A surface that mixes exposed hydrophobic side chains with clusters of charge poses a double problem: a binder must cover the greasy parts without stripping water from charges it cannot pair. This site, on a heavy-metal resistance protein from Algoriphagus zhangzhouensis, was such a surface, with helices rich in leucine and phenylalanine beside an acidic loop. The binder was a nanobody. Every structure and binding effect described here was predicted by computer, and none was measured.

Target sequence: MIKMNAKPLPYLLIVGLLGWVFPAFGQVKELGNERVEELLQIVRLDERELIKKLDVDTDEPLVKVLEFSLKSYDQGITQVESKHQSLINTSLREFDKKLDEIEDDMDFEAVLEQINLLKITLSPLEKEFQEVETQLNSRLQLSLSEKQFKQWKHYFERKKKNKSGRTPMPMAGPTAKSMVL

Starting nanobody: QVQLVESGGGLVQAGDSLRLSCAASGRFFSFFSMGWFRQALGKEREFVAVILWDGDSTYYTDSVKGRFTISRDNAKNTVYLQMNSLKPEDTAVYYCARSLKATGRGLDKEKRYNYWGQGTQVTVSS

Predicted complex (target, then binder):
């Protein structure tokens, strides 16, 4: 009896199962990463919104540059999060635990202290996010006219401010923004 | 200061649906739990529903389970209450509330919530 069969792939598939967990790893943690992005004022950008804002939708070469640049930025943000995913998860878990341990439910100062400590703990991510933003700005500075680059900077700064302010309330209270929580 | 503004209330008939919205101002919306409470005329305010920061962990009082759905949109700083199959006993002022607790027990208790909206009236006629 001639046995011509190679060893089956089941051994390699077991190792491959460990490998596929890595690609899904960052996606499973996306909700926690949203909290980090809010804390550090990291914005996600919509290419179509920017193209319309700059009024360049008929400039096909520039549209493609913008689409590539914003995609690279988005991937860069995700890569920073993936690189530090263990720190993010551990830090947020500890933050939630500390918040729940605050006995006085009205102790805003204690909550603010925990938020500040969390921001300090995540400072390595903040520096890397800043590098990703610098790369985007440099690429757009080379590709956009001076007028368009000013429009881009204004748009980006507005998006970052809106990240911290969110949905505006009716202007009945003069101190709404002064309460950080 | 954080402000919570409810909208979407109104007068409807039994069996109808309504969707309430609560827009929140301020930072860190995605860090905290959001709840809905209601107060019928002459009664104490009671827990309706809560959603944790993850958008998936939800809890309901027994009388609304299967009819009401709480959800949140962290990009819009908004929490929603979808109310289906409304009954006259659902008639109340509905309040949105925010808790400093990200997780934990007792989110069915008013004392865990430190910011409250002004309320929106829901009236369900028979």
């Amino acid at each position: 009896m001639i046995k011509m069969n190679a060893k089956p792939l089941p051994y390699l598939l077991i190792v491959g199962l460990l490998g596929w967990v890595f690609p899904a790893f960052g996606q499973v943690k996306e909700l926690g990463n949203e909290r980090v992005e809010e804390l550090l004022q990291i914005v996600r950008l919509d290419e179509r919104e920017l193209i319309k804002k700059l009024d360049v939708d008929t400039d096909e070469p520039l549209v493609k540059v913008l689409e590539f640049s914003l995609k690279s930025y988005d991937q860069g943000i995700t890569q920073v999060e993936s690189k530090h995913q263990s720190l993010i998860n551990t830090s947020l878990r500890e933050f939630d635990k500390k918040l729940d341990e605050i006995e006085d439910d009205m102790d805003f100062e204690a909550v603010l202290e925990q938020i500040n400590l969390l921001k300090i703990t995540l400072s390595p991510l903040e520096k890397e996010f800043q590098e990703v933003e610098t790369q985007l700005n440099s690429r757009l500075q080379l590709s956009l006219s001076e007028k368009q680059f000013k429009q881009w900077k204004h748009y980006f700064e507005r998006k970052k401010k809106n990240k911290s302010g969110r949905t505006p309330m009716p202007m009945a209270g003069p101190t709404a923004k002064s309460m950080v929580l | 200061q954080v402000q919570l503004v409810e909208s979407g209330g109104g007068l409807v008939q039994a069996g109808d649906s309504l969707r309430l919205s609560c827009a929140a101002s301020g930072r860190f919306f995605s860090f905290f739990s959001m709840g809905w409470f209601r107060q019928a005329l002459g009664k104490e305010r009671e827990f309706v529903a809560v959603i944790l920061w993850d958008g998936d962990s939800t809890y309901y009082t027994d009388s609304v389970k299967g009819r009401f759905t709480i959800s949140r949109d962290n990009a819009k700083n908004t929490v929603y209450l979808q109310m289906n199959s409304l009954k006259p006993e659902d008639t109340a002022v509905y309040y949105c509330a925010r808790s400093l607790k990200a997780t934990g027990r007792g989110l069915d208790k008013e004392k865990r919530y430190n910011y409250w909206g002004q309320g929106t009236q829901v009236t369900v006629s028979s």

Numbering runs sequentially along each chain, without an antibody scheme. In the starting model, the binder's CDR1 loop hydrogen-bonded to the target's Glu38 and laid phenylalanines against its helices, while CDR3 reached the acidic stretch from the target's Asp96 to Asp105. Each trial mutated the best design so far, called the parent.

## Trial 1: positions 29 and 102

Grafting Phe29 to Leu and Ala102 to Tyr onto the parent greatly loosened its predicted grip. In CDR1, Phe29 had hydrogen-bonded through its backbone to the target's Glu38, and in CDR3, Ala102 had rested against the target's Asp96. Tyrosine may have been too bulky there, but the variant could not be placed reliably, and either mutation could have been responsible.

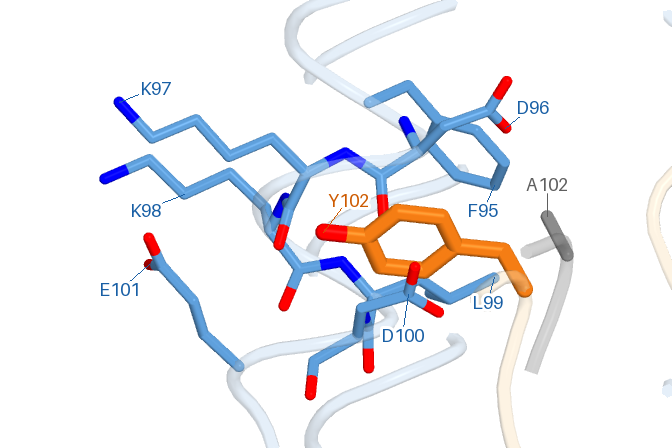
Ala102 to Tyr near the target's Asp96, Leu99 and Asp100, overlaid on the parent's pose, with the old side chain gray, the new one orange and target residues blue. Only one of the repeated predictions is pictured each time, with dashes for its possible hydrogen bonds; a bond that most other predictions lack is treated as absent in the text.

## Trial 2: positions 26, 30 and 114

Upon mutation of Gly26 to Asp, Ser30 to Glu and Asn114 to Asp, the complex was predicted to form far less readily. Gly26 had only grazed the target, Ser30 had hydrogen-bonded to its Glu38, and Asn114 had touched its Met106 and Phe108. No dependable pose emerged. Added carboxylates plausibly clashed with an already acidic surface, especially beside the target's Glu38.

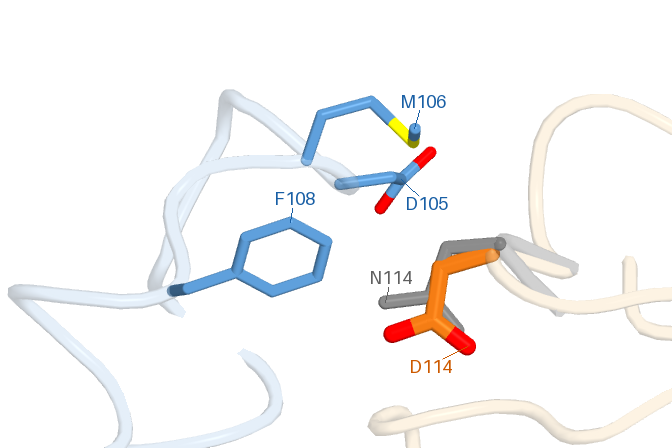
Asn114 to Asp, overlaid on the parent's pose, with the target's Asp105, Met106 and Phe108.

## Trial 3: positions 28, 102 and 115

For the binder carrying Phe28 to Arg, Ala102 to His and Tyr115 to Leu, the computed association was strongly disfavored. Phe28 had covered the target's Leu39 and Ile115, and Tyr115 its Phe108. Placing a charge on that hydrophobic surface was probably costly, although an uncertain pose and simultaneous mutations left the cause open.

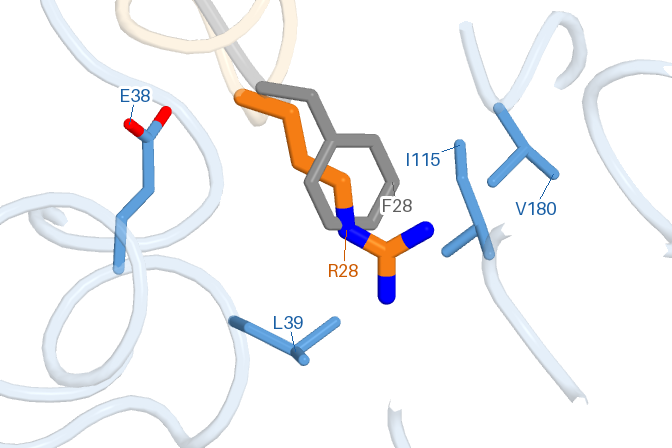
Phe28 to Arg, overlaid on the parent's pose, with the target's Glu38, Leu39 and Ile115.

## Trial 4: position 29

In a word, the prediction for Phe29 to Ile was "worse". The parent's contact here was a backbone hydrogen bond to the target's Glu38, which isoleucine could in principle keep, yet the pose became uncertain. The contacts did not explain this; perhaps the ring helped to shape CDR1.

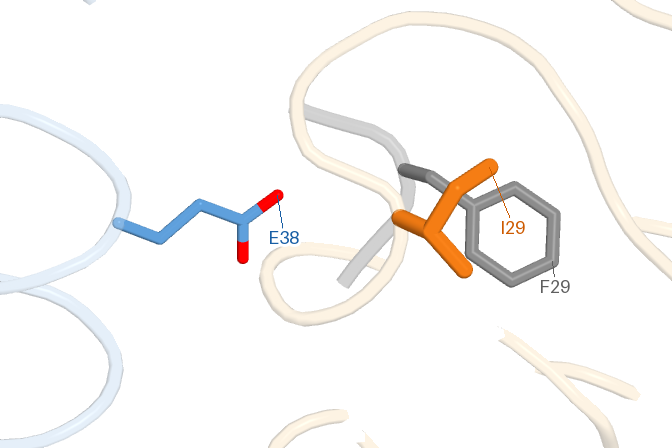
Phe29 to Ile beside the target's Glu38.

## Trial 5: position 31

Carrying Phe31 to Met, the binder formed a weaker predicted interaction than the parent. The CDR1 ring had nestled against the target's Arg35, Phe95 and Leu118, whereas the variant found no convincing placement. Methionine is hydrophobic but flexible, so the result suggested that a rigid, flat shape mattered too.

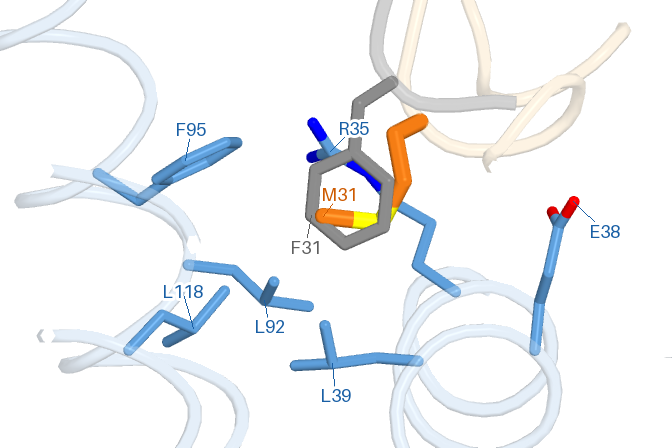
Phe31 to Met among the target's Arg35, Phe95 and Leu118.

## Trial 6: positions 29 and 32

Phe29 to Asn with Phe32 to Met amounted to a large predicted setback. The pair removed CDR1 rings, including Phe32's cover over the target's Val111, and left no trustworthy pose. Lost packing and altered loop shape were both possible causes.

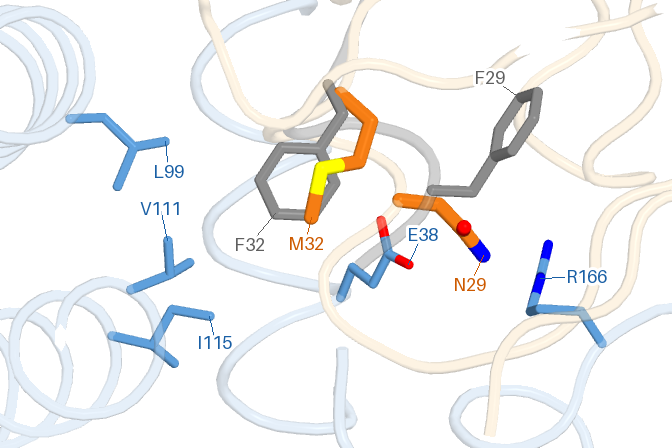
Phe29 to Asn and Phe32 to Met, overlaid on the parent's pose, with the target's Glu38, Leu99 and Val111.

## Trial 7: positions 29, 100 and 114

Grafting Phe29 to Ser, Leu100 to Val and Asn114 to Arg onto the parent loosened its modelled grip. In CDR3, Leu100 and Asn114 had both leaned on the target's Phe108, with Leu100 also reaching Val111. Valine may have fallen short, but the pose was unresolved and the loss of Phe29 was also suspect.

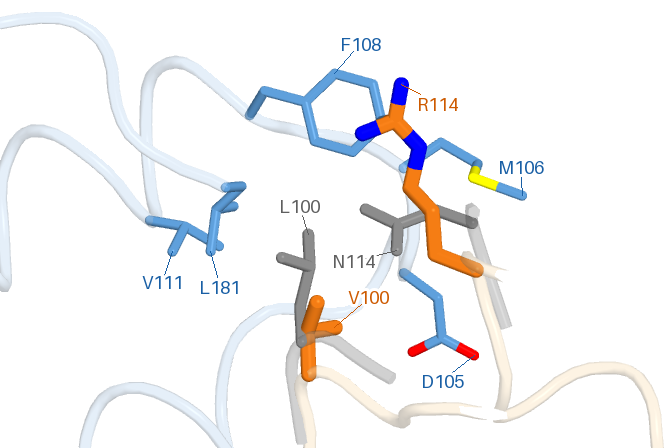
Leu100 to Val and Asn114 to Arg near the target's Asp105, Phe108 and Val111.

## Trial 8: positions 57 and 102

Upon mutation of Ser57 to Arg and Ala102 to Pro, the complex was predicted to form more readily. Position 57, in CDR2, made no lasting contact before or after. Pro102 kept alanine's contact with the target's Asp96 and added Leu99, while the binder's Phe31 gained a backbone hydrogen bond to the target's Arg35. Proline may have stiffened CDR3, though its effect was not isolated. Both mutations were carried forward.

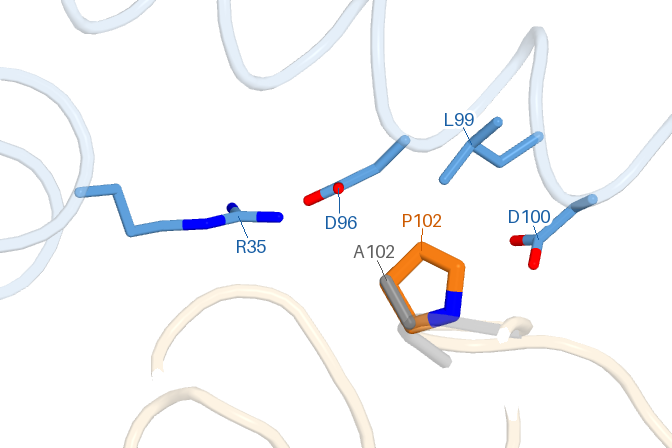
Ala102 to Pro with the target's Asp96, Leu99 and Asp100.

## Trial 9: position 31

For the binder carrying Phe31 to Gln, the predicted association was heavily disfavored. A polar amide replaced the ring that had met the target's Arg35, Phe95 and Leu118, and no reliable pose remained. Taken with methionine, this suggested that losing the ring was costly and losing hydrophobicity as well was costlier.

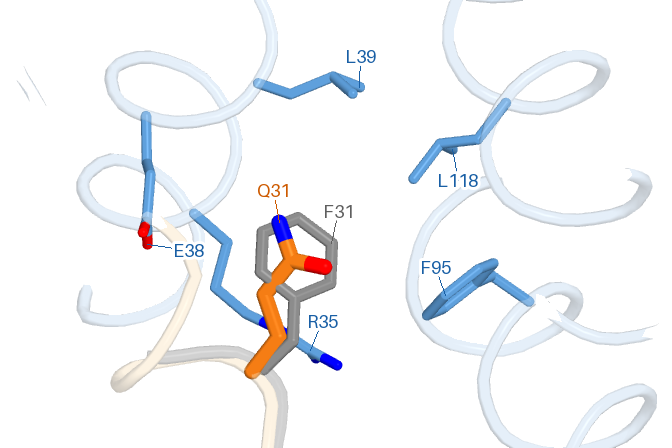
Phe31 to Gln, overlaid on the parent's pose, with the target's Arg35, Phe95 and Leu118.

## Trial 10: position 103

The one-word prediction for Thr103 to Ser was "better". Serine kept this CDR3 position's hydrogen bond to the target's Asp100, and the binder's Pro102 now touched that aspartate too. Removing threonine's methyl group may have let the loop settle closer. Ser103 joined the parent.

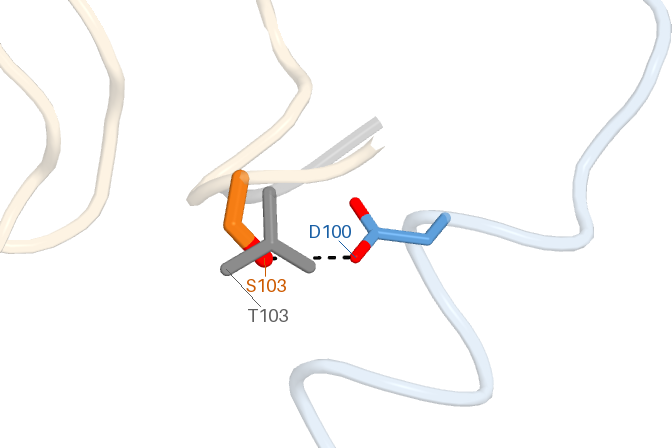
Thr103 to Ser beside the target's Asp100.

## Trial 11: position 52

Carrying Leu52 to Ile, the binder roughly matched the parent's predicted interaction. Neither isomer held a steady contact from this CDR2 position. The binder's Asp56 gained contacts with the target's Ala6 and Lys7, without evident benefit, and the mutation was not kept.

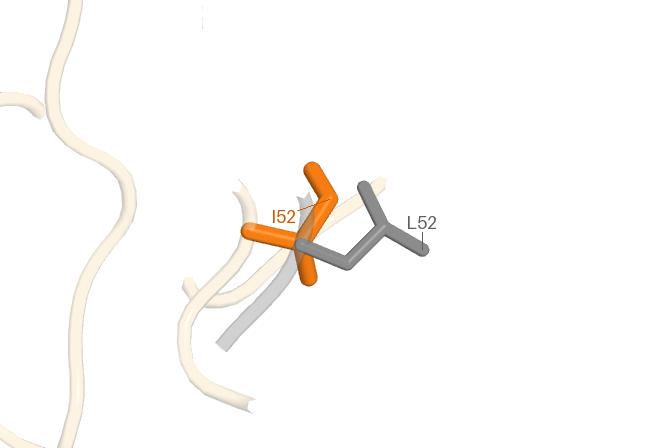
Leu52 to Ile, with no target residue near enough to draw.

## Trial 12: positions 29 and 100

The computed verdict on Phe29 to Ile with Leu100 to Ile was a major setback. Ile29 made a backbone hydrogen bond to the target's Glu38, which Phe29 only brushed in this parent. Ile100 kept the target's Val111 but exchanged Phe108 for Asp105, a poorer partner for a hydrocarbon. That may have hurt, although Ile29 had already fared worse alone.

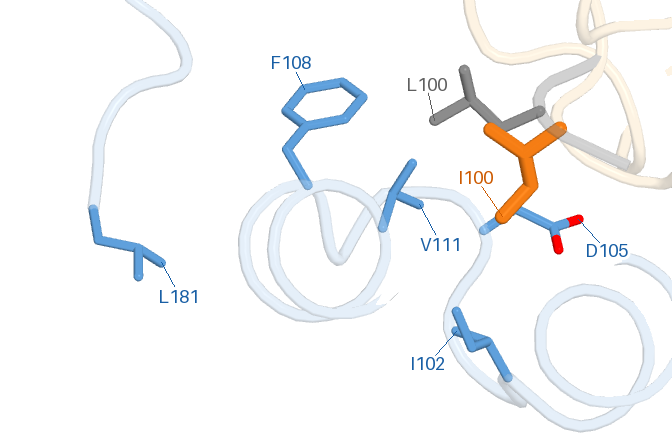
Leu100 to Ile among the target's Asp105, Phe108 and Val111.

## Trial 13: positions 31 and 102

Grafting Phe31 to Ile and Pro102 to Gly onto the parent sharply loosened its predicted grip, leaving the pose in doubt. Phe31 had lain against the target's Arg35, Glu38 and Phe95, and Pro102 against its Asp96, Leu99 and Asp100. Losing the ring fitted the earlier pattern, and glycine may also have made CDR3 too flexible.

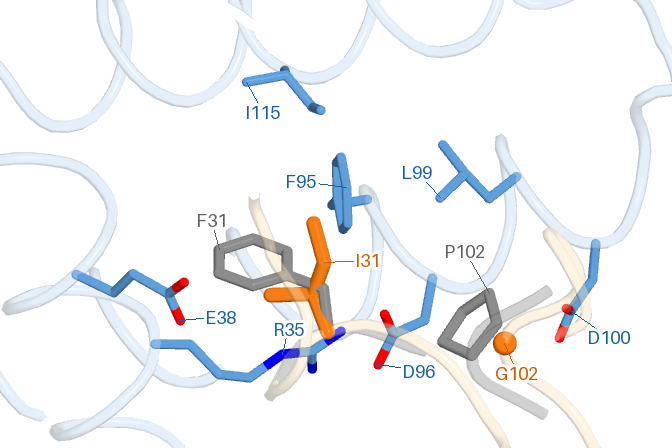
Phe31 to Ile and Pro102 to Gly, overlaid on the parent's pose, with the target's Arg35, Phe95, Asp96 and Leu99.

## Trial 14: position 28

Upon mutation of Phe28 to Gly, the modelled complex formed much less readily and had no well-defined pose. The ring had covered the target's Leu39, Ile115 and Leu181. Glycine probably left that patch bare and loosened the backbone that bonded to the target's Glu38.

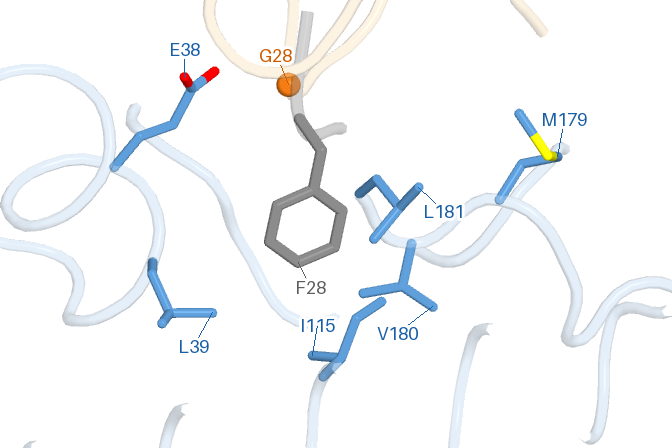
Phe28 to Gly near the target's Glu38, Leu39, Ile115 and Leu181.

## Trial 15: position 28

For the binder carrying Phe28 to Leu, the predicted association was favored over the parent's. Leucine kept the backbone bond to the target's Glu38, still covered Leu39 and Ile115, and now pressed against Glu38 instead of Leu181. The binder's Phe32, Asn114 and Tyr115 lost contacts with the target's Val111, Met106 and Phe108, respectively, so the gain was not simply more packing. Position 28 apparently needed hydrophobic bulk without needing a ring. Leu28 was kept.

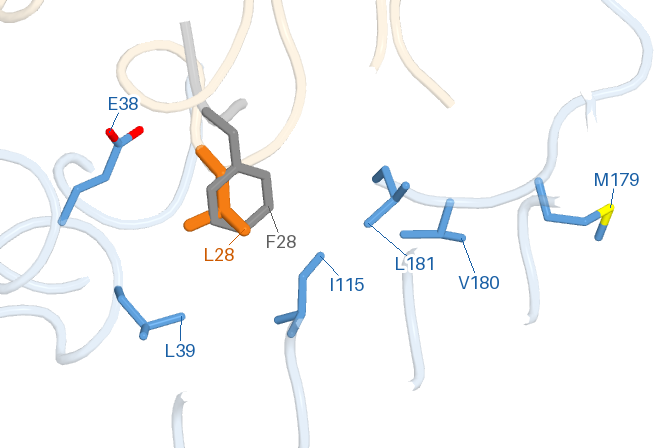
Phe28 to Leu near the target's Glu38, Leu39 and Ile115.

## Trial 16: positions 30 and 53

Put briefly, the prediction for Ser30 to Thr with Trp53 to Asp was "much worse". Ser30 had bonded to the target's Glu38, and Trp53, in CDR2, had spread over its Leu31, Gly32 and Arg35. Aspartate could not replace that broad surface, and threonine's methyl might have crowded CDR1. With no credible pose, neither could be singled out.

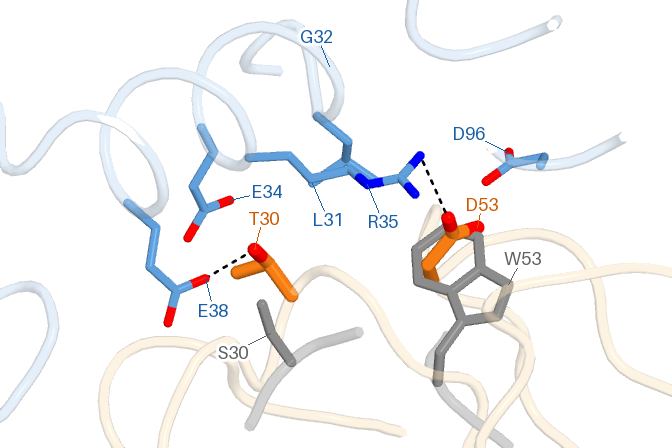
Ser30 to Thr and Trp53 to Asp near the target's Leu31, Gly32, Arg35 and Glu38.

## Trial 17: positions 32, 101 and 112

Carrying Phe32 to Trp, Lys101 to Arg and Arg112 to Lys, the binder formed a stronger predicted interaction than the parent. Phe32 had touched the target's Leu99; the larger tryptophan also reached Phe95 and Ile115. Arg101 kept lysine's hydrogen bonds to the target's backbone at Leu99 and Ile102, adding another at Asp100 and a salt bridge to Asp105. Lys112 preserved its position's salt bridge to that same aspartate. Elsewhere, the binder's Arg27 and Tyr115 gained contacts with the target's Val180 and Leu181, respectively. Fuller packing and arginine's extra hydrogen-bond donors may both have helped, and the mutations were kept together.

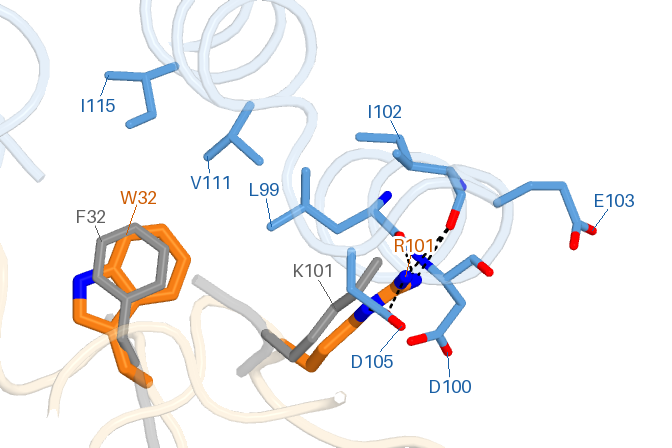
Phe32 to Trp and Lys101 to Arg with the target's Leu99, Asp100, Ile102, Asp105 and Ile115.

## What the target wants from a binder

The best design carried Leu28, Trp32, Arg57, Arg101, Pro102, Ser103 and Lys112. It was predicted to bind far better than the starting nanobody, with a confidently modelled interface.

Final nanobody: QVQLVESGGGLVQAGDSLRLSCAASGRLFSFWSMGWFRQALGKEREFVAVILWDGDRTYYTDSVKGRFTISRDNAKNTVYLQMNSLKPEDTAVYYCARSLRPSGRGLDKEKKYNYWGQGTQVTVSS

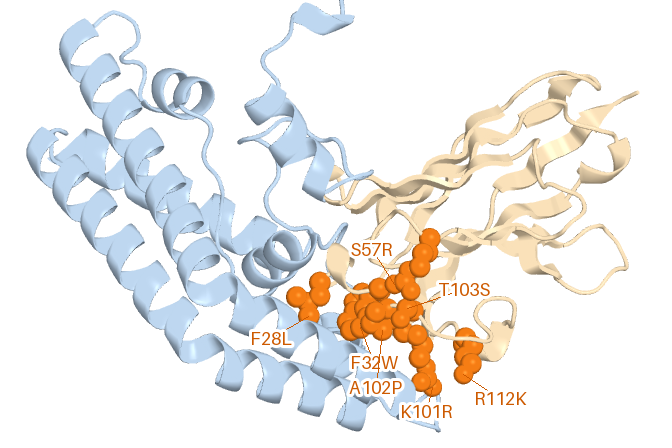
The final complex, with the target pale blue, the binder pale orange and the side chains that differ from the start as orange spheres.

The predictions favored hydrophobic cover for the target's helices: leucine at binder position 28 against the target's Leu39 and Ile115, and phenylalanine at 31 against its Arg35, Phe95 and Leu118. They also favored keeping the binder's Phe29, possibly for loop shape. The binder's Trp32, Trp53 and Leu100 extended the cover, though none was tested alone.

The target's acidic residues were met by hydrogen-bond donors and positive charge. Its Glu38 was held by the binder's backbone from 28 to 30 and by Ser30, and its Asp105 by Arg101 and Lys112. Near the target's Asp96 and Asp100, the favored designs had compact residues, Pro102 and Ser103.

The predictions argued most directly against replacing the binder's Phe31, stripping the side chain from 28 or putting isoleucine at 29. Less directly, they discouraged added negative charge and bulky aromatic rings at binder position 102.